Q: Which surface of the target does the binder cover? The target is prefoldin subunit alpha from Archaeoglobales: MSSEKEVQEKIATLQILQEEAEALQRRLMELEILENEYRKTLETLEFFESIDTSVEALMNLGGGVFAYVDVKNSKKMLVDIGSGVVVEREVGEAIEFVKNRIKKIEENQEKMTSMLQQVLSQAQRIQQELAARQQKE

The binder is a 68-residue minibinder that starts as: MTLAERLDGMIKVSLNQGLIPTRQLQRLVEEGLAEKEDVDELIRAMMRGDEEAQKRIARRIVEKNEAS

Here is the predicted structure of the unmutated complex.
């Protein structure tokens, strides 16, 4: 294989690795956003678990407007368990449901972070090989 | 549940859901754990979404309670 053809193949491989890294980074950002939403839900459920059954509150509607509301039942939640199936659960059970969802997201983040590190290491090695060839020319 | 933990929970639900638990905040005054002026200031900070102010006021409430 000619030296010029070998360099062209390294450049093409580097471009593929860079695209893979970008795709993994986008997927990791999406998982972080989803985890943050579940963690906000978890914090809300933990608050409801800590108080009496009902509570008066203000609801922020945005635009500087607030509504008077009552939380009628802080101990029973409606939970979408998949495919649009909604079930009633005690607040403690809803907490565990959300914790399990977070755990699965974190497992996926670990896998994708490891994959990203691999892709970046391969790209760095090819960049160093290309730089070394440039110095000899 | 400590006063700091109760306040932290109220701040979190306000920031995450836009739900300001006015009754639970008023109970802190009724229980003698917080001054009415500080609770009113905290509610105003929650209404404007000022997270830094909410945390600052909550620390002040806890510090005053521990000093008494």
């Amino acid at each position: 294989m000619s030296s010029e053809k070998e360099v062209q193949e390294k450049i093409a491989t580097l471009q593929i690795l860079q695209e893979e890294a970008e795709a993994l980074q986008r997927r990791l950002m999406e998982l972080e956003i989803l985890e943050n939403e579940y963690r906000k839900t978890l914090e809300t459920l933990e608050f409801f678990e800590s108080i009496d059954t009902s509570v008066e509150a203000l609801m922020n509607l945005g635009g500087g407007v607030f509504a008077y509301v009552d939380v009628k039942n802080s101990k029973k939640m409606l939970v979408d368990i998949g495919s649009g199936v909604v079930v009633e659960r005690e607040v403690g059970e809803a907490i565990e449901f959300v914790k399990n969802r977070i755990k699965k997201i974190e497992e996926n983040q670990e896998k994708m972070t490891s994959m990203l590190q691999q892709v970046l290491s391969q790209a760095q090695r090819i960049q160093q090989e290309l730089a070394a060839r440039q110095q000899k020319e | 549940m400590t006063l700091a933990e109760r306040l932290d929970g109220m701040i979190k639900v306000s920031l995450n859901q836009g739900l300001i638990p006015t009754r639970q905040l008023q109970r802190l005054v009724e229980e003698g754990l917080a001054e009415k002026e500080d609770v009113d200031e905290l509610i105003r900070a929650m209404m404007r979404g000022d997270e830094e102010a909410q945390k600052r006021i909550a620390r002040r409430i806890v510090e005053k309670n521990e000093a008494s």

A: It covers a helix face running from the target's Lys40 to Ser50, the loop after it, and a strand from Val55 to Asn60, with Phe66 nearby. The binder's first helix lies against the target helix, and its following loop pairs with the strand through backbone hydrogen bonds. Every structure here, and every verdict that binding rises, falls or holds, comes from computation rather than measurement.

Q: The binder's Asn16 rests on the target's Lys40 and hydrogen-bonds to Glu43. If we make N16D, do we lose affinity?

A: No, predicted affinity is kept. Asp16 still touches Lys40, but trades the hydrogen bond for a like charge near Glu43. The positive lysine may offset that repulsion. The starting design remains the current lead.

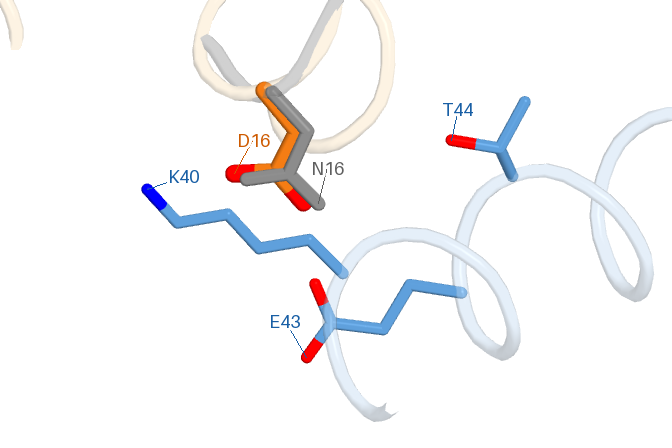
N16D beside the target's Lys40, Glu43 and Thr44, with the old side chain gray, the new one orange and target residues blue. Here and below, any dashes link polar atoms that lie close in one sampled model; the text follows the consensus of the predictions, so the two can differ.

Q: The binder's Gly18 makes a backbone hydrogen bond with the target's Asn60, and Thr22 lies against Leu58. Summarise the binding consequence of G18Q/T22W.

A: Reduced binding is predicted. Gln18 adds packing and a hydrogen bond with Asn60, and Trp22 spreads over the target's Glu56, Ala57, Leu58 and Tyr68. The binder's Arg23 gains a salt bridge to Glu56 but loses its backbone bond there. The added bulk may disturb the strand pairing, though neither swap can be singled out.

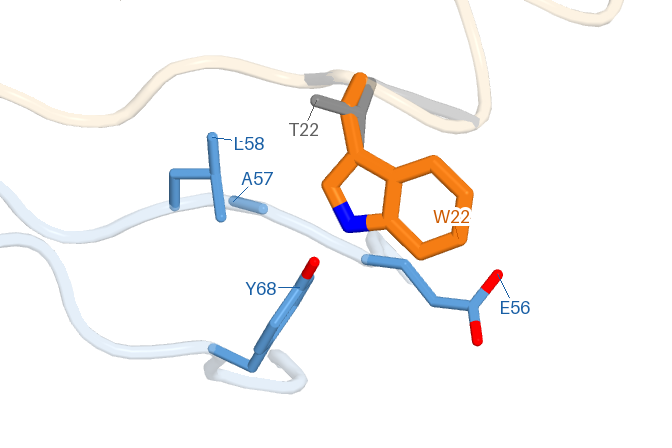
T22W with the target's Glu56, Ala57, Leu58 and Tyr68.

Q: Gln54, in the binder's fourth helix, has no lasting contact with the target. Say we engineer in Q54M. Gain, loss, or no real change?

A: No real change is expected. Methionine makes no lasting contact either, so the position probably lies outside the interface. The swap is not kept.

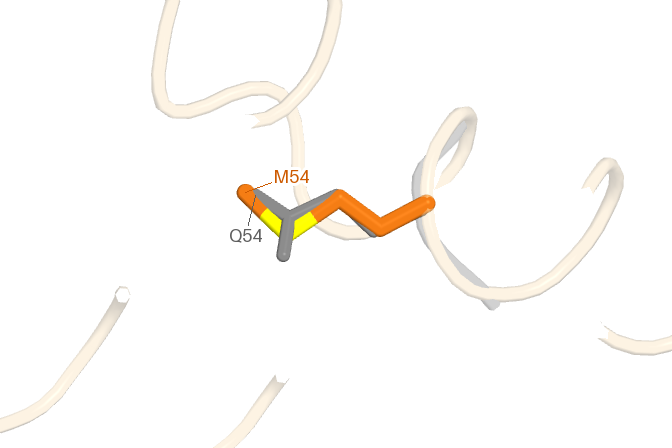
Q54M, with no target residue near enough to be drawn.

Q: Arg23, in the binder's second helix, touches the target's Glu56 and shares a backbone hydrogen bond with it. Real talk, is R23E bad news for binding?

A: No, good news: predicted binding rises. Glu23 keeps those contacts, packs against the target's Val55 and adds a hydrogen bond to the backbone of Glu56. These gains apparently outweigh putting two negative charges close together. This mutant becomes the current lead.

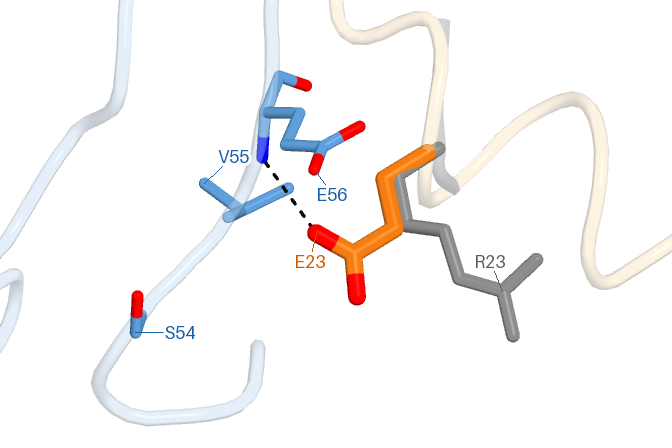
R23E with the target's Ser54, Val55 and Glu56.

Q: The binder's loop residue Ile20 pairs its backbone with the target's Leu58 and packs against Leu58 and Phe66. What happens to binding with I20Y?

A: It probably deteriorates. Tyr20 keeps those contacts and adds packing and a hydrogen bond with the target's Asn60. Elsewhere, the binder's Met47 reaches Leu58, while its Val13 leaves the target's Thr44. A long ring with a polar tip may fit this hydrophobic patch less well than isoleucine.

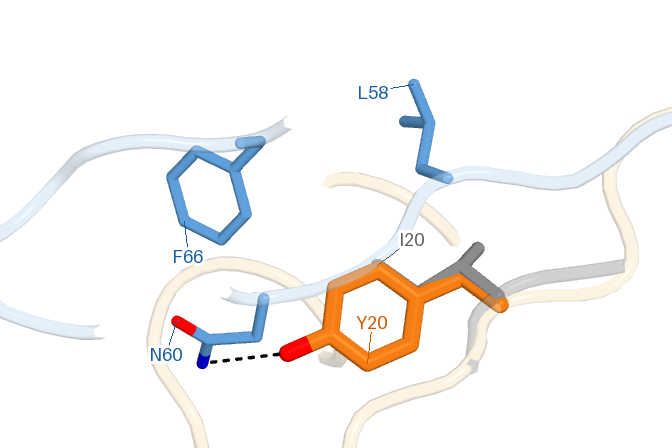
I20Y with the target's Leu58, Asn60 and Phe66.

Q: In the binder's first helix, Met10 touches the target's Phe47 and Lys12 touches Glu43. Does M10W/K12Q reduce how well the binder holds on?

A: Yes, the modelled hold is reduced. Trp10 reaches the target's Phe47, Phe48, Ile51 and Val55, but Gln12 only grazes Glu43, and the binder's Glu23 loses its backbone pairing with Glu56. Either the large ring nudging the binder or the loss of a positive charge near Glu43 could be responsible.

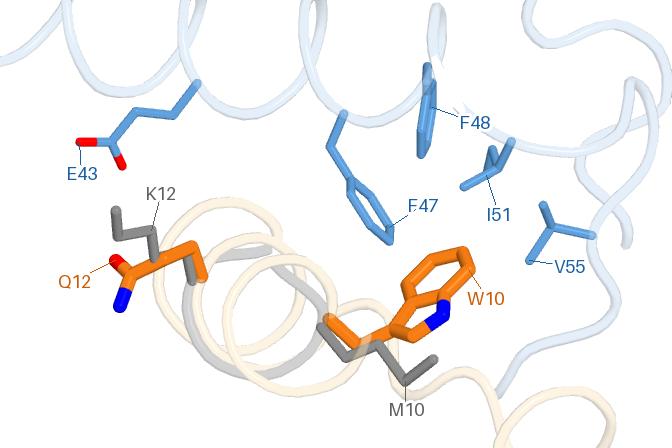
M10W/K12Q with the target's Glu43, Phe47, Phe48, Ile51 and Val55.

Q: The binder's Val13 sits on the target's Thr44 and Phe47. In the current lead, Thr22 touches Leu58 and also has a backbone bond to Glu56. If we make V13A/T22V, do we lose affinity?

A: Yes, computed affinity falls. Ala13 touches only Phe47, while Val22 packs against the target's Ala57 and Leu58 without the bond to Glu56. Lost bulk at one site or a lost hydroxyl at the other might explain it.

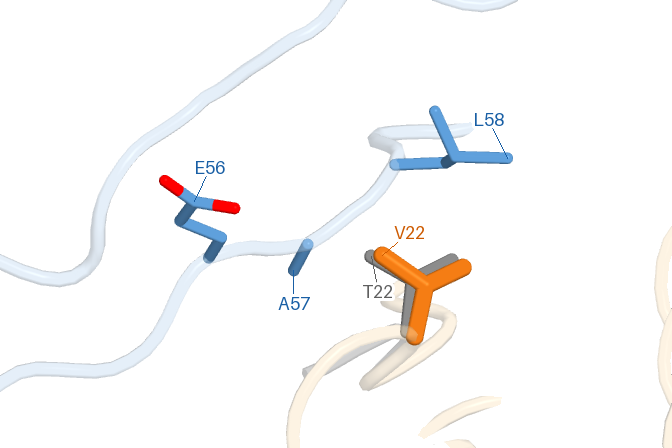
T22V with the target's Glu56, Ala57 and Leu58.

Q: The binder's Gly9 just brushes the target's Phe47, and its loop residue Pro21 packs against the same ring. Summarise the binding consequence of G9L/P21L.

A: Greatly reduced binding is predicted. Both leucines contact Phe47, and Leu21 also reaches the target's Val55. However, the binder's Leu19, Ile20 and Gln24 lose their packing on Phe48, Leu58 and Ile51, respectively. Proline may hold the loop in shape, although crowding from Leu9 could also contribute.

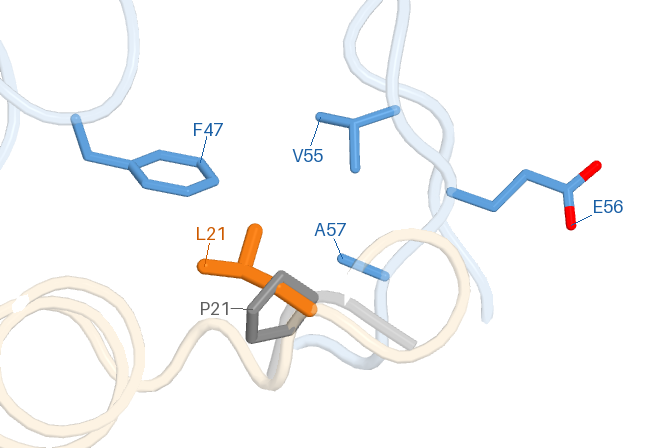
P21L with the target's Phe47, Val55, Glu56 and Ala57.

Q: The binder's Gln17 packs against the target's Thr44 and hydrogen-bonds to it. Say we engineer in Q17N. Gain, loss, or no real change?

A: No real change is predicted. The shorter amide makes both contacts, so the exact length seems to matter little. The current lead stays as it is.

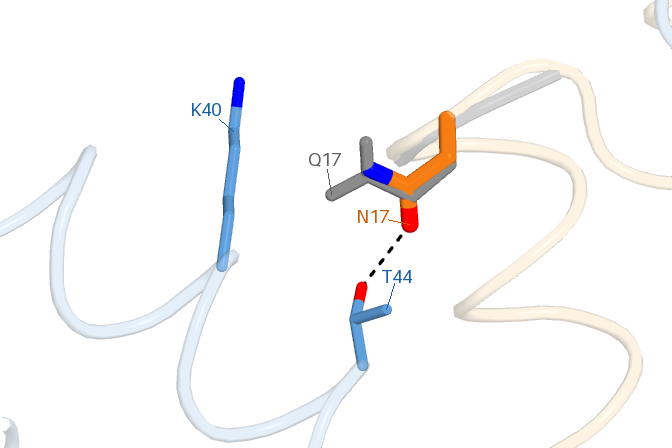
Q17N with the target's Lys40 and Thr44.

Q: Back to the binder's Thr22, with its contact on the target's Leu58 and its backbone bond to Glu56. Real talk, is T22R bad news?

A: Yes, predicted binding suffers. Arg22 still touches Leu58, but the backbone bond is gone. Threonine often stabilises the start of a helix, as it may for the binder's second helix. That would fit the losses in the tryptophan and valine mutants too, though those carry second swaps.

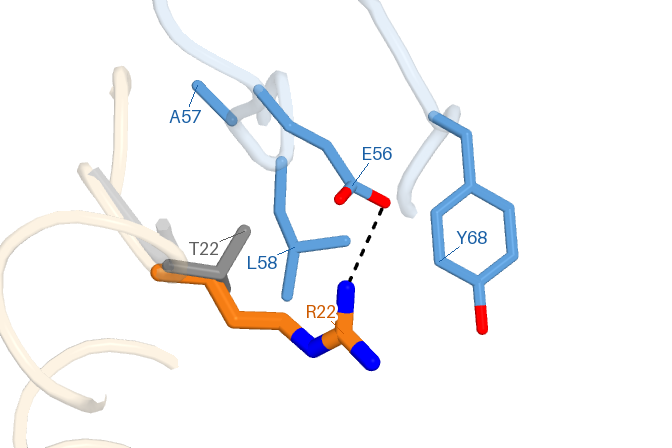
T22R with the target's Glu56, Ala57, Leu58 and Tyr68.

Q: The binder's Gly9 hardly reaches the target's Phe47. What happens to binding with G9R?

A: It probably stays level. Arg9 lies against the target's Glu46, Phe47 and Ser50 and hydrogen-bonds to the backbone of Glu46, while the binder's Ile20 slips off Leu58. The swap is not kept. Since a large residue fits here, Pro21 looks the likelier source of trouble in G9L/P21L, though leucine could behave differently from arginine.

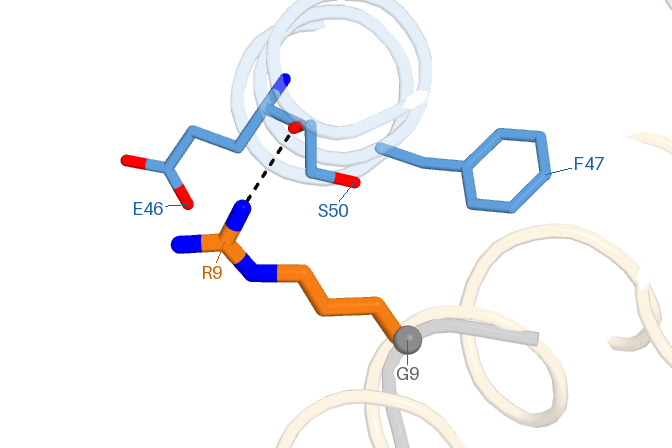
G9R with the target's Glu46, Phe47 and Ser50.

Q: The binder's Pro21 touches the target's Phe47, and Glu23 packs against Val55 and Glu56, hydrogen-bonding to the latter's backbone. Does P21S/E23R weaken the hold?

A: Yes, a weaker hold is predicted. Ser21 still touches Phe47, but Arg23 gives up the Val55 contact and the extra hydrogen bond, and the binder's Val13 leaves the target's Thr44. Undoing the earlier gain at position 23 may be enough to explain this, so serine's own effect is unclear.

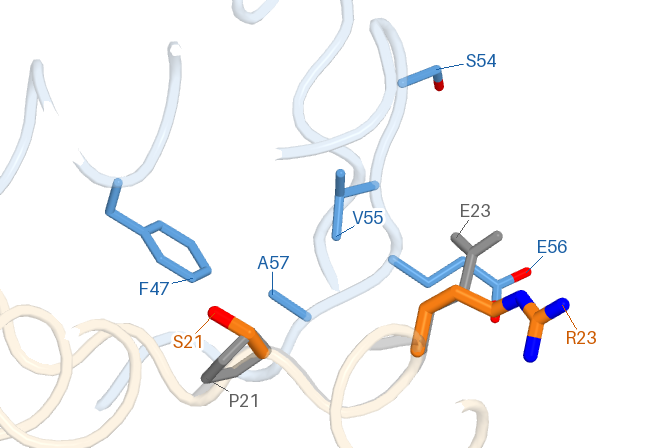
P21S/E23R with the target's Phe47, Ser54, Val55, Glu56 and Ala57.

Q: Take the binder's Glu23 alone, with those same contacts to the target's Val55 and Glu56. If we make E23I, do we lose affinity?

A: Yes, predicted affinity falls sharply. Ile23 keeps the backbone pairing and packing with Glu56, and the charge repulsion is gone. Like arginine, though, it lacks the extra hydrogen bond and the Val55 contact, which suggests that these matter more than net charge. They do not fully explain why the drop is so large.

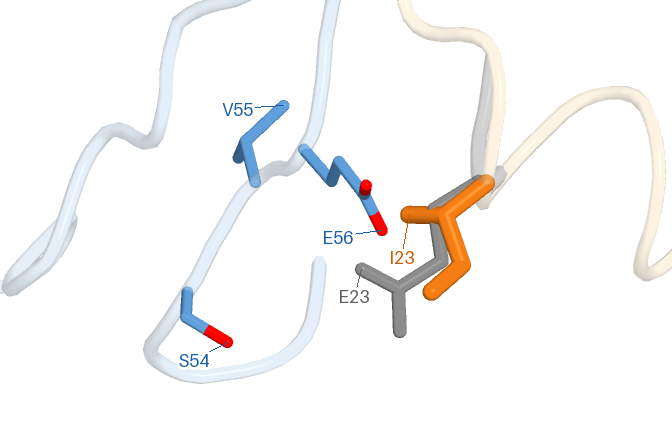
E23I with the target's Ser54, Val55 and Glu56.

Q: Gln24, in the binder's second helix, lies against the target's Ile51 and Val55 in the current lead. Summarise the binding consequence of Q24L.

A: Enhanced binding is predicted. Leu24 keeps both contacts and adds the target's Phe47. A hydrocarbon side chain probably suits this nonpolar cluster better than an amide does. The gain comes even though the binder's Val13 leaves Thr44 and its Ile20 stops packing on Leu58. This mutant is now the current lead.

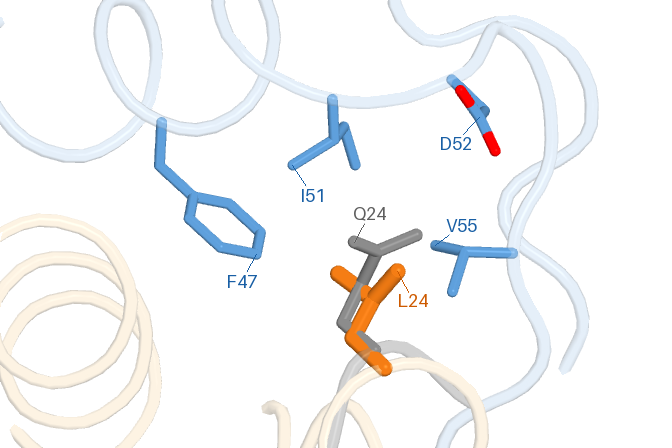
Q24L with the target's Phe47, Ile51, Asp52 and Val55.

Q: The binder's Gln17 touches and hydrogen-bonds to the target's Thr44, and Leu19 packs against Phe48 and Ala57. Say we engineer in Q17I/L19M. Gain, loss, or no real change?

A: A predicted gain. Ile17 rests on Thr44 without the hydrogen bond, while Met19 keeps leucine's contacts and extends to the target's Met59 and Val71. The binder's Asn16 gains a hydrogen bond to the backbone of Lys40, and its Thr22 loses the backbone bond to Glu56, so that bond seems dispensable. Flexible methionine may fill the hydrophobic pocket better, but the credit cannot be divided. Both swaps join the current lead.

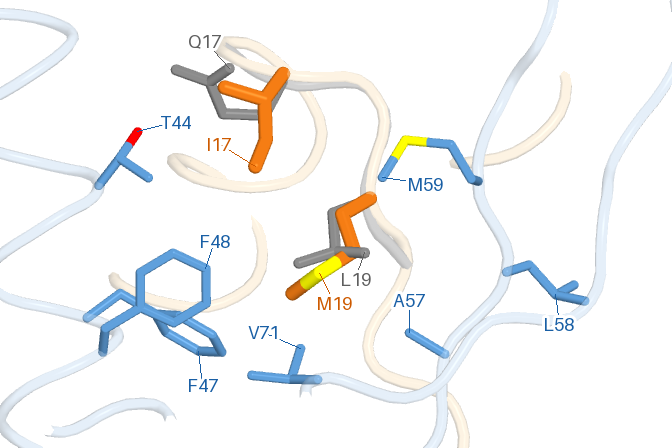
Q17I/L19M with the target's Thr44, Phe47, Phe48, Ala57, Leu58, Met59 and Val71.

Q: The binder's Ile20 now packs against the target's Phe66 and keeps its backbone bond with Leu58. Real talk, is I20A bad news?

A: Yes, predicted binding suffers badly. Ala20 retains the backbone bond but no longer reaches Phe66, and a new contact between the binder's Met47 and Leu58 does not compensate. Taken with the tyrosine result, this suggests that the site needs a medium-sized hydrophobic side chain.

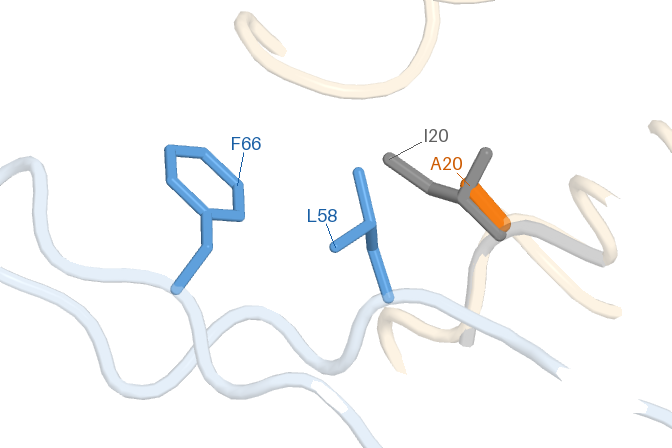
I20A with the target's Leu58 and Phe66.

Q: Which design comes out best overall?

A: The Q17I/L19M/R23E/Q24L mutant, which has a confidently modelled interface and is predicted to bind far better than the starting design. Its sequence is: MTLAERLDGMIKVSLNIGMIPTELLQRLVEEGLAEKEDVDELIRAMMRGDEEAQKRIARRIVEKNEAS

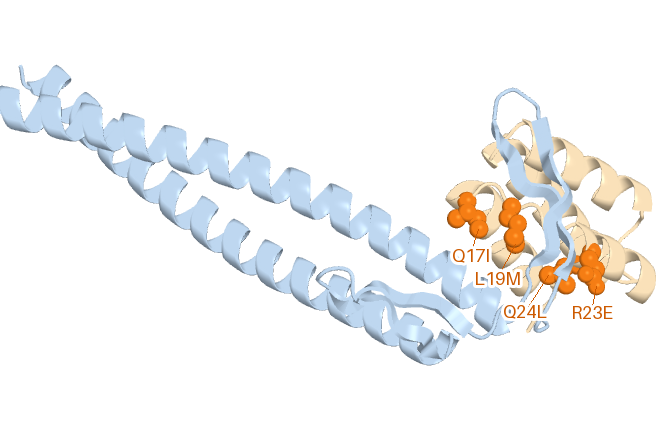
The final complex, with the target pale blue, the binder pale orange and side chains that differ from the start shown as orange spheres.

Q: What does this target want from a binder?

A: The predictions favor backbone pairing from binder positions 18, 20 and 23 to the target's Asn60, Leu58 and Glu56, supported by well-fitted hydrophobic side chains. That means isoleucine at 20 for the target's Phe66, leucine at 24 for Phe47, Ile51 and Val55, and, as a pair, isoleucine at 17 on Thr44 with methionine at 19 reaching Phe48, Ala57, Met59 and Val71. At 23 they favor glutamate, which hydrogen-bonds to the target's backbone despite the nearby negative charge.

They also favor keeping the binder's Thr22 and, less certainly, Pro21 and Val13, whose swaps come only in pairs. Binder positions 9, 16 and 54 tolerate the single swaps tried. The things to avoid are alanine or tyrosine at 20, arginine or isoleucine at 23, and bulk added just to touch more of the target, since the tryptophan and tyrosine mutants all gain contacts yet lose predicted affinity.